# Designing a nanobody against a Methylobacterium GAD-like domain

How does a binder grip a surface where charged and oily groups lie side by side? This site on a GAD-like domain-containing protein from Methylobacterium mixes acidic and basic helix residues with aromatic rings and exposed backbone. Covering a ring is usually favorable, but covering a polar group strips away water that the binder must make up for.

The target sequence is: MATEKYESDFDELVADRNPSIVRNFSYEGENDIPEHLKYMWSKVGISSWEGGTFWTCDPAMVWGAIEDSLERKKLLKASECVPYAISAFGSVFAWNEMLGVIRFEFQRGRIISFNNPDNLKK

The starting binder, a 117-residue nanobody, is: QVQLVESGGGLVQAGDSLRLSCAASGRTRGIYAMGWFRQAPGKERERVASIRVYTGSTDYADSVKGRFTISRDNAKRTLYLQMNTLKPEDTAVYYCAAETYFGREYWGQGTQVTVSS

A model of the two together, with the target as the first chain:
């Protein structure tokens, strides 16, 4: 039920924003992938959005950087953060089921969460 | 573009209740979470409560658990914050906010809540 509303809204977002699709993609690694990310990749693969401002990506290309950034964190594990997009400015967006979207700003050494920023300070 | 407009703030006595509303308009597709934040004078903005748009899952700051309830009317695209048993330390400007799957944030103008002893 929640998945159907997400998929409908995502289809309309794609029609409205018309991302530039570079190639098809589906994740074939061992990690569990949230259904909304599987749906995203099934619809837009690896794609460029907002004139190149951000790109969806293969998580395998950036998961190592996520692991490095989280090495010292107590409450957040890289296995719980599925990266799915990168920005033109070098940030990685990842999905965490508890926190939602997490932004890894590597050049500034920051990890940002809208939903629960206090947990990331530890 | 998304616009968020808060309403329902005001001056109340300790122990009173208030209900804040946030109307969302514009291109709201891709918003996965909405929330209420607050900022008291001289303090950093803090998260009060959030809700996941597609699942209805909620999360609260410890300071408001049991007193505040976040909810959303999907048909009207309206977010609510029911604030019960208000305390003077709840005095702040309250902001409605939304985040998209790609980290874009939208913020309202804020509504003042003042709780007197």
């Amino acid at each position: 039920m929640a998945t159907e509303k997400y998929e409908s809204d995502f289809d309309e977002l794609v029609a409205d924003r018309n991302p530039s699709i570079v190639r098809n993609f589906s994740y074939e690694g061992e990690n569990d992938i949230p259904e909304h990310l599987k749906y995203m990749w099934s619809k837009v693969g690896i794609s460029s959005w907002e004139g190149g401002t951000f790109w969806t990506c293969d998580p395998a290309m950036v998961w190592g950087a996520i692991e490095d950034s989280l090495e010292r964190k107590k409450l957040l594990k890289a296995s719980e953060c599925v990266p799915y997009a990168i920005s033109a400015f070098g940030s990685v967006f990842a999905w965490n089921e508890m926190l939602g979207v997490i932004r890894f700003e590597f050049q500034r050494g920051r990890i940002i969460s809208f939903n629960n920023p206090d947990n990331l300070k530890k | 573009q998304v616009q968020l407009v808060e309403s329902g703030g005001g001056l109340v006595q300790a122990g009173d209740s208030l209900r804040l509303s946030c109307a969302a308009s514009g291109r709201t597709r891709g918003i996965y979470a909405m929330g209420w934040f607050r900022q008291a004078p001289g303090k950093e903005r803090e998260r009060v409560a959030s809700i996941r748009v597609y699942t209805g899952s909620t999360d609260y700051a410890d300071s408001v658990k049991g007193r505040f309830t976040i909810s959303r009317d999907n048909a009207k695209r309206t977010l609510y914050l029911q604030m019960n048993t208000l305390k003077p330390e709840d005095t702040a400007v309250y902001y409605c906010a939304a985040e998209t799957y790609f980290g874009r944030e939208y913020w309202g103008q804020g509504t003042q809540v003042t709780v007197s002893s």

Numbering runs sequentially along each chain rather than by an antibody scheme, and CDR1, CDR2 and CDR3 are the nanobody's binding loops. Every structure and every effect on binding here comes from computation, not experiment. Each mutant is built on and compared with the best design so far, the incumbent.

1. What does p.Tyr54Trp do in CDR2? Predicted binding is about the same, and the incumbent stays. The tyrosine lies against target Lys5, Tyr6 and Asp9 and hydrogen-bonds to Asp9. Tryptophan keeps Tyr6 and reaches target Ala2, His36 and Trp95, while binder Gly30 gains a backbone hydrogen bond to Asp9. The new contacts plausibly offset the lost ones.

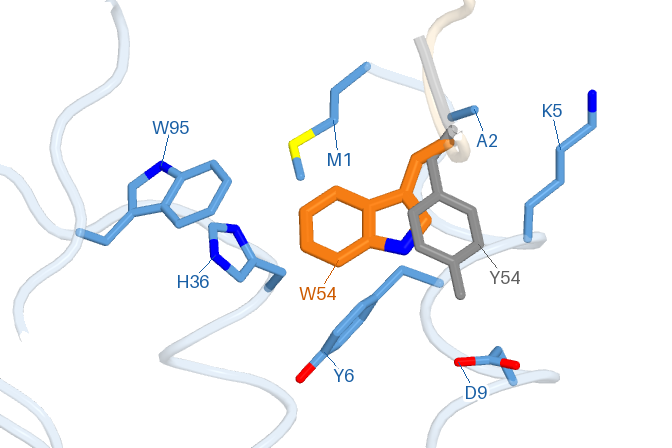
The p.Tyr54Trp swap, with the old side chain gray, the new one orange, and target residues including Tyr6, Asp9 and Trp95 blue. Dashes in these pictures mark polar contacts in a single prediction; the text follows the consensus of the predictions, so the two can differ.

2. How does p.Gly35Pro in CDR1 fare alongside p.Asp59Ala in CDR2? The predicted effect is strongly negative. Binder Gly35 only grazes target Phe114, as Asp59 does target Asn115 and Asn116, and the mutant cannot be placed reliably on the target. Proline may distort the nanobody's backbone, but neither swap is tested alone.

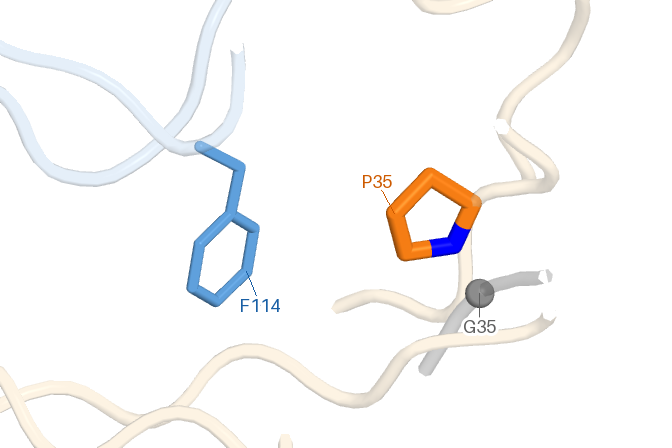
The p.Gly35Pro swap beside target Phe114.

3. What about p.Glu99Leu with p.Tyr101His, both in CDR3? This mutant is a poorer predicted binder. Leucine meets target Phe114 as the glutamate does. Histidine retains the tyrosine's contacts with target Tyr6 and Trp95 and its backbone hydrogen bond to Tyr84, but loses His36. The smaller ring may fill the space less well, though either swap could be responsible.

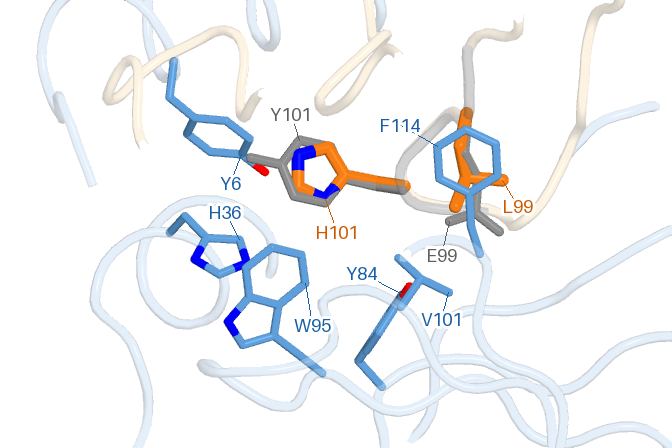
The p.Tyr101His and p.Glu99Leu swaps with target Tyr6, His36, Tyr84, Trp95 and Phe114.

4. What follows from p.Ala33Gly in CDR1 plus p.Tyr54Asn? The result is a far poorer predicted binder, with no trustworthy bound arrangement. In the incumbent, Ala33 just brushes target Phe114, and Tyr54 covers target Lys5, Tyr6 and Asp9. Both swaps remove nonpolar surface and glycine adds flexibility, so the cost could come from either or both.

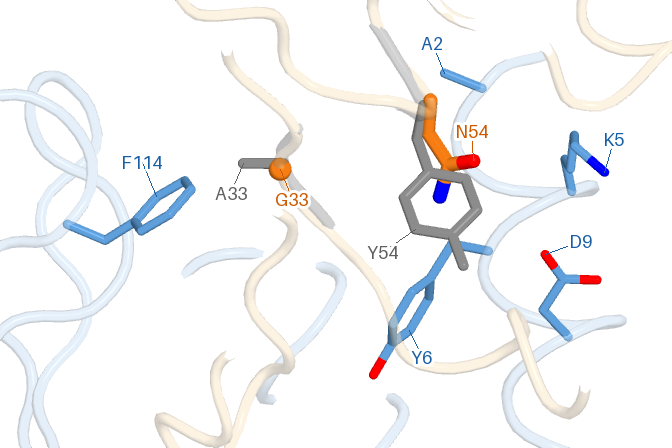
The p.Tyr54Asn and p.Ala33Gly swaps, overlaid on the earlier design's pose, with target Lys5, Tyr6, Asp9 and Phe114.

5. How does CDR3 respond to p.Tyr101Leu and p.Phe102Val? The predicted effect is negative. Of the tyrosine's partners, leucine keeps only target Tyr6. Binder Phe102 nestles among target Met40, Trp49, Phe54, Thr56, Tyr84 and Ala85, whereas valine reaches only Phe54. This largely hydrophobic pocket appears underfilled, although the two swaps' effects cannot be separated here.

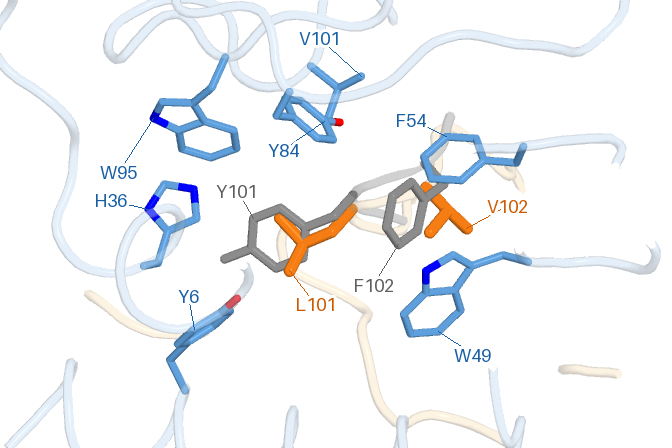
The p.Phe102Val and p.Tyr101Leu swaps among target Tyr6, Trp49, Phe54, Tyr84 and Trp95.

6. What happens with p.Arg27Trp in CDR1 and p.Ser57Ile in CDR2? The mutant is a better predicted binder and becomes the incumbent, carrying both swaps forward. Arg27 forms a salt bridge with target Asp16 but also sits against the like-charged target Arg17. Tryptophan instead lies along target Glu12, Leu13 and Asp16, plausibly trading repulsion for packing. Neither residue at binder position 57 makes a lasting target contact, but an indirect contribution remains possible.

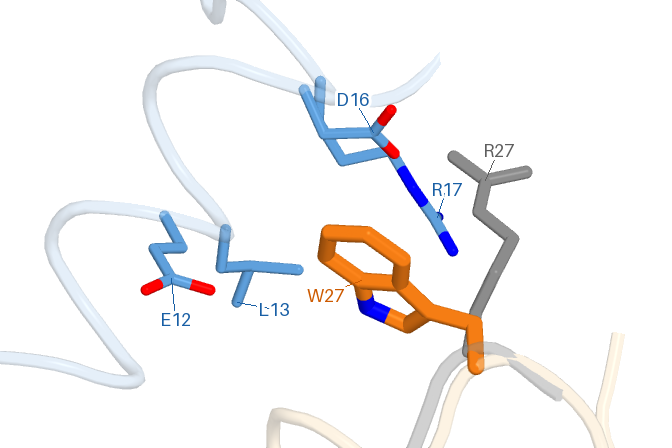
The p.Arg27Trp swap with target Glu12, Leu13, Asp16 and Arg17.

7. Where do p.Arg29Tyr in CDR1 and p.Tyr54Arg lead? They give a poorer predicted binder. Binder position 29 loses its salt bridge with target Glu12, and the new ring settles against target Tyr6, Asp9, Phe10 and His36. Arg54 gives up the tyrosine's helix contacts and merely skims target His36. The added packing apparently cannot cover these losses.

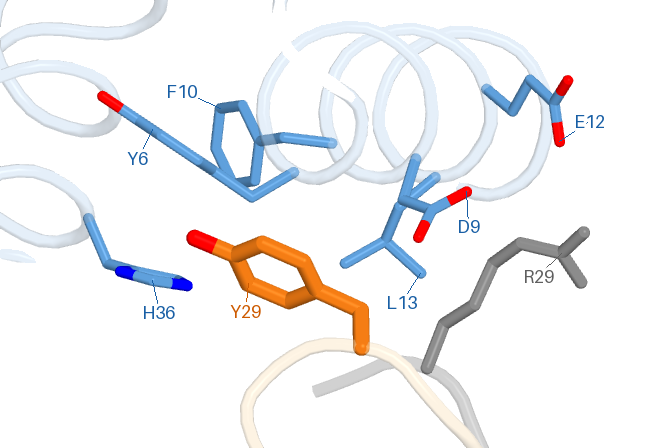
The p.Arg29Tyr swap with target Tyr6, Asp9, Phe10, Glu12 and His36.

8. What is the effect of p.Trp27Lys together with p.Tyr54Glu? It is predicted to be negative. Two well-seated rings give way to flexible, charged side chains: lysine hardly reaches target Asp16, and glutamate makes only glancing contact around target Tyr6 and His36. Binder Arg29 also loses its salt bridge with target Glu12, suggesting a generally looser hold on the helix.

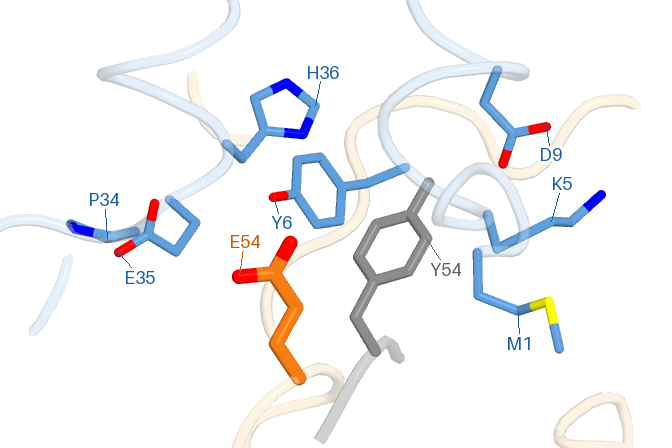
The p.Tyr54Glu swap with target Tyr6, Asp9, Glu35 and His36.

9. What does p.Tyr54Arg do on its own? The predicted effect is strongly negative. Arginine still meets target Tyr6 but loses Lys5 and Asp9, forming no salt bridge with the latter despite its opposite charge. A broad ring seems more useful here than a charge. The milder drop in mutant 7 hints that Tyr29 partly compensates there.

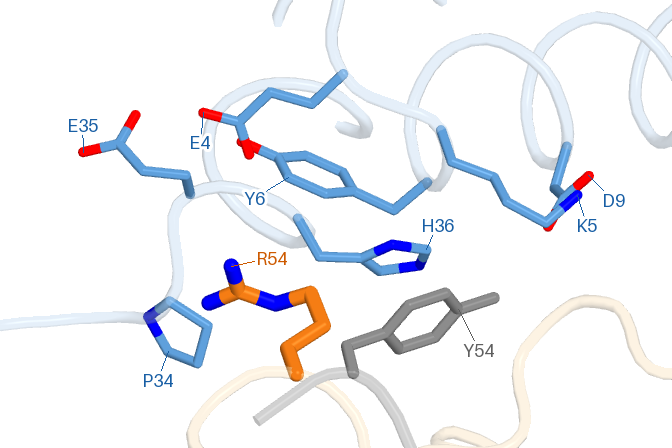
The p.Tyr54Arg swap with target Lys5, Tyr6, Asp9 and His36.

10. How do p.Tyr32Trp in CDR1 and p.Thr100Val in CDR3 compare with the incumbent? Together they make a poorer predicted binder. Tyr32 rests on target Trp95, Gly100 and Val101 and hydrogen-bonds to Asn115 and the Val101 backbone, while tryptophan keeps only Trp95. Valine loses the threonine's faint contact with target Val101, and neighboring binder Tyr101 loses its backbone bond to target Tyr84. Either swap may disturb how the loops fit together.

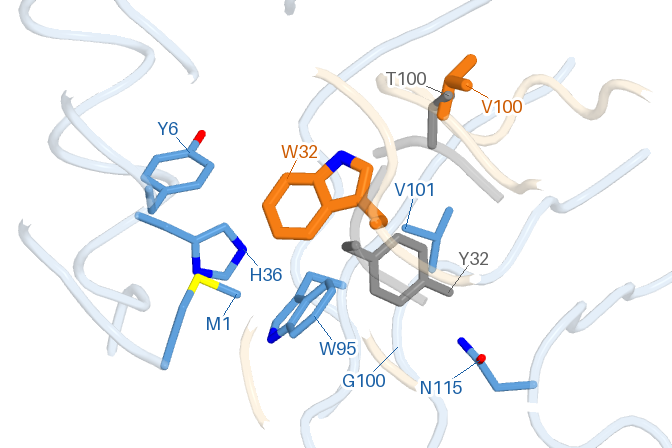
The p.Tyr32Trp and p.Thr100Val swaps with target Trp95, Gly100, Val101 and Asn115.

11. What comes of p.Tyr54Val? This is a much poorer predicted binder. The short, branched side chain loses the tyrosine's contacts with target Lys5, Tyr6 and Asp9 and scarcely reaches His36. Hydrophobicity alone seems insufficient. Since only tryptophan matches tyrosine here, the likely requirement is a large aromatic face.

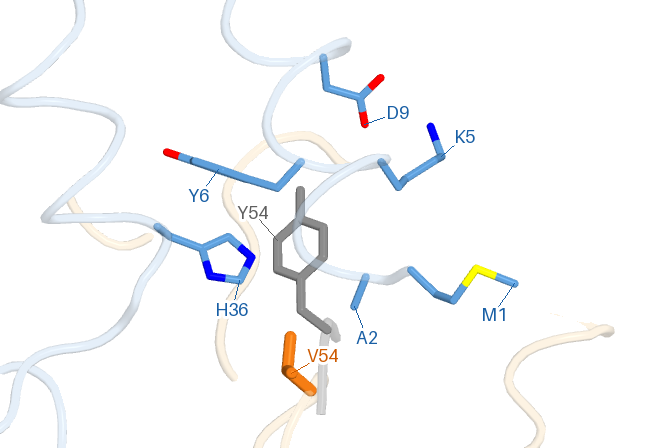
The p.Tyr54Val swap with target Lys5, Tyr6, Asp9 and His36.

12. And p.Thr55Ile, one step along CDR2? The predicted effect is negative. Neither side chain holds a steady contact with the target, and the only contact change is an added hydrogen bond from binder Ser50 to the target Asn115 backbone. The contacts do not explain this result.

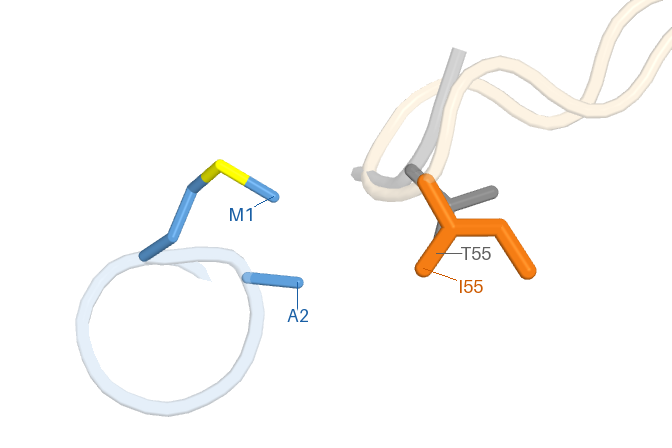
The p.Thr55Ile swap with target Met1 and Ala2.

13. How does p.Tyr101Leu fare alone? It yields a poorer predicted binder. With binder Phe102 in place, leucine preserves the contacts with target Tyr6 and Trp95 and the backbone bond to Tyr84, but misses His36. Every replacement tried at position 101 loses that contact, which suggests that tyrosine's reach matters.

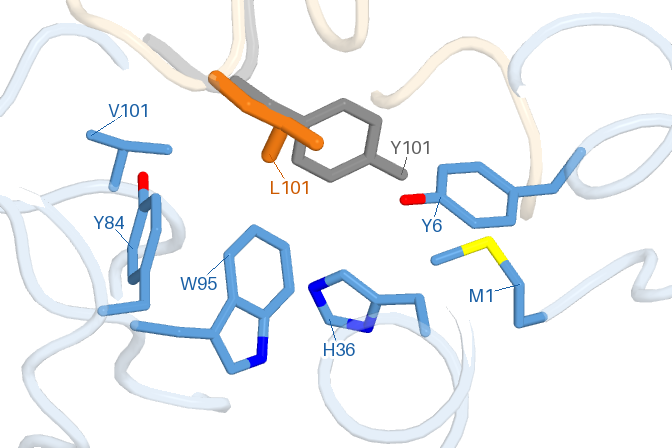
The p.Tyr101Leu swap with target Tyr6, His36, Tyr84 and Trp95.

14. What does p.Arg52Asn do in CDR2? Its predicted effect is strongly negative, and no dependable model of the complex emerges. The arginine lies against target Trp95 and hydrogen-bonds to the backbone of target Glu97 and Met98. Asparagine can also donate hydrogen bonds, but is probably too short to reach that loop.

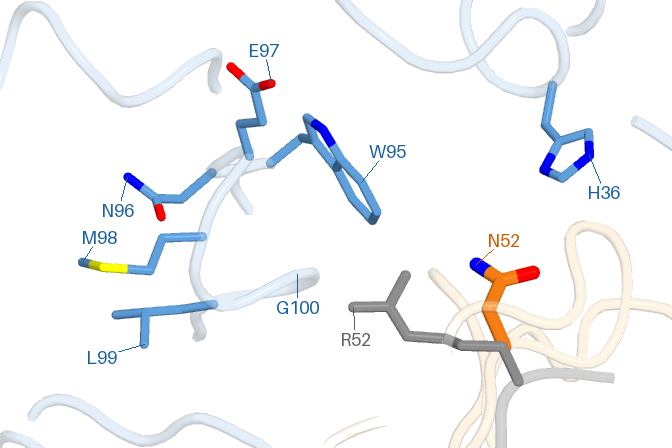
The p.Arg52Asn swap with target Trp95, Glu97 and Met98.

15. What about p.Arg52Tyr at the same position? The mutant is a poorer predicted binder. Tyrosine hydrogen-bonds to the backbone of target Met98, Leu99 and Gly100, and also to Asn115, but gives up Trp95 and Glu97. New bonds need not mean a better interface: arginine's long, charged side chain may simply suit this loop better.

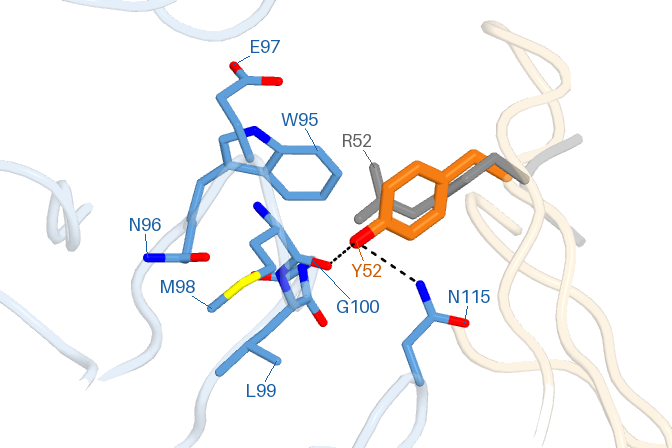
The p.Arg52Tyr swap with target Trp95, Glu97, Met98, Gly100 and Asn115.

16. How does CDR1 respond to p.Ala33Ile? The predicted effect is positive, and this mutant becomes the incumbent. Alanine by now rests against target Phe114, and isoleucine keeps that contact while extending to Asn115. Binder Tyr32 loses a hydrogen bond to target Asn115, as do binder Arg47 and Asp59 to target Asn116, so fuller nonpolar packing appears to outweigh those bonds.

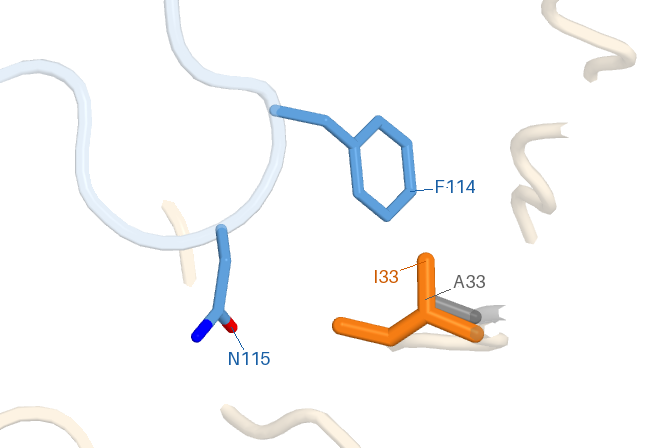
The p.Ala33Ile swap with target Phe114 and Asn115.

The best design overall combines p.Arg27Trp, p.Ser57Ile and p.Ala33Ile. It is a far better predicted binder than the starting nanobody, and its interface is modelled with confidence.

Its sequence is: QVQLVESGGGLVQAGDSLRLSCAASGWTRGIYIMGWFRQAPGKERERVASIRVYTGITDYADSVKGRFTISRDNAKRTLYLQMNTLKPEDTAVYYCAAETYFGREYWGQGTQVTVSS

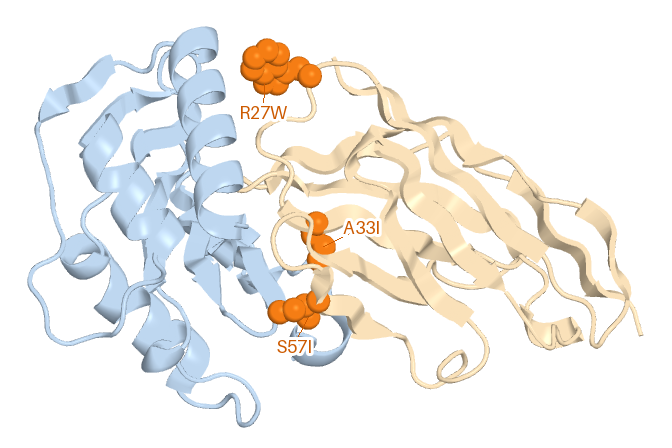
The whole final complex, with the target pale blue, the binder pale orange, and side chains that differ from the start as orange spheres.

What does this target want from a binder? Along the target helix from Lys5 to Arg17, the predictions favor broad rings: tyrosine or tryptophan at binder position 54, and tryptophan at 27, whose benefit is seen only together with Ile57. Binder Arg29 supplies a salt bridge to target Glu12 on the same stretch.

Around the target's strands and the adjoining loop, they favor keeping binder Tyr32 and Tyr101 against target Trp95, binder Phe102 in the pocket by target Phe54 and Tyr84, and binder Arg52 bonded to the backbone of target Glu97 and Met98. Single swaps support Tyr101 and Arg52, while the evidence for Arg29, Tyr32 and Phe102 comes from pairs. Beside target Phe114 and Asn115, the larger, nonpolar isoleucine is preferred to alanine at binder position 33.

The predictions disfavor small or charged residues at binder position 54, a short side chain at 52, smaller replacements for the CDR3 rings at 101 and 102, isoleucine at 55, and Pro35 combined with Ala59. On the whole, they reward side chains that cover the target's surface closely while preserving the hydrogen bonds to its exposed backbone.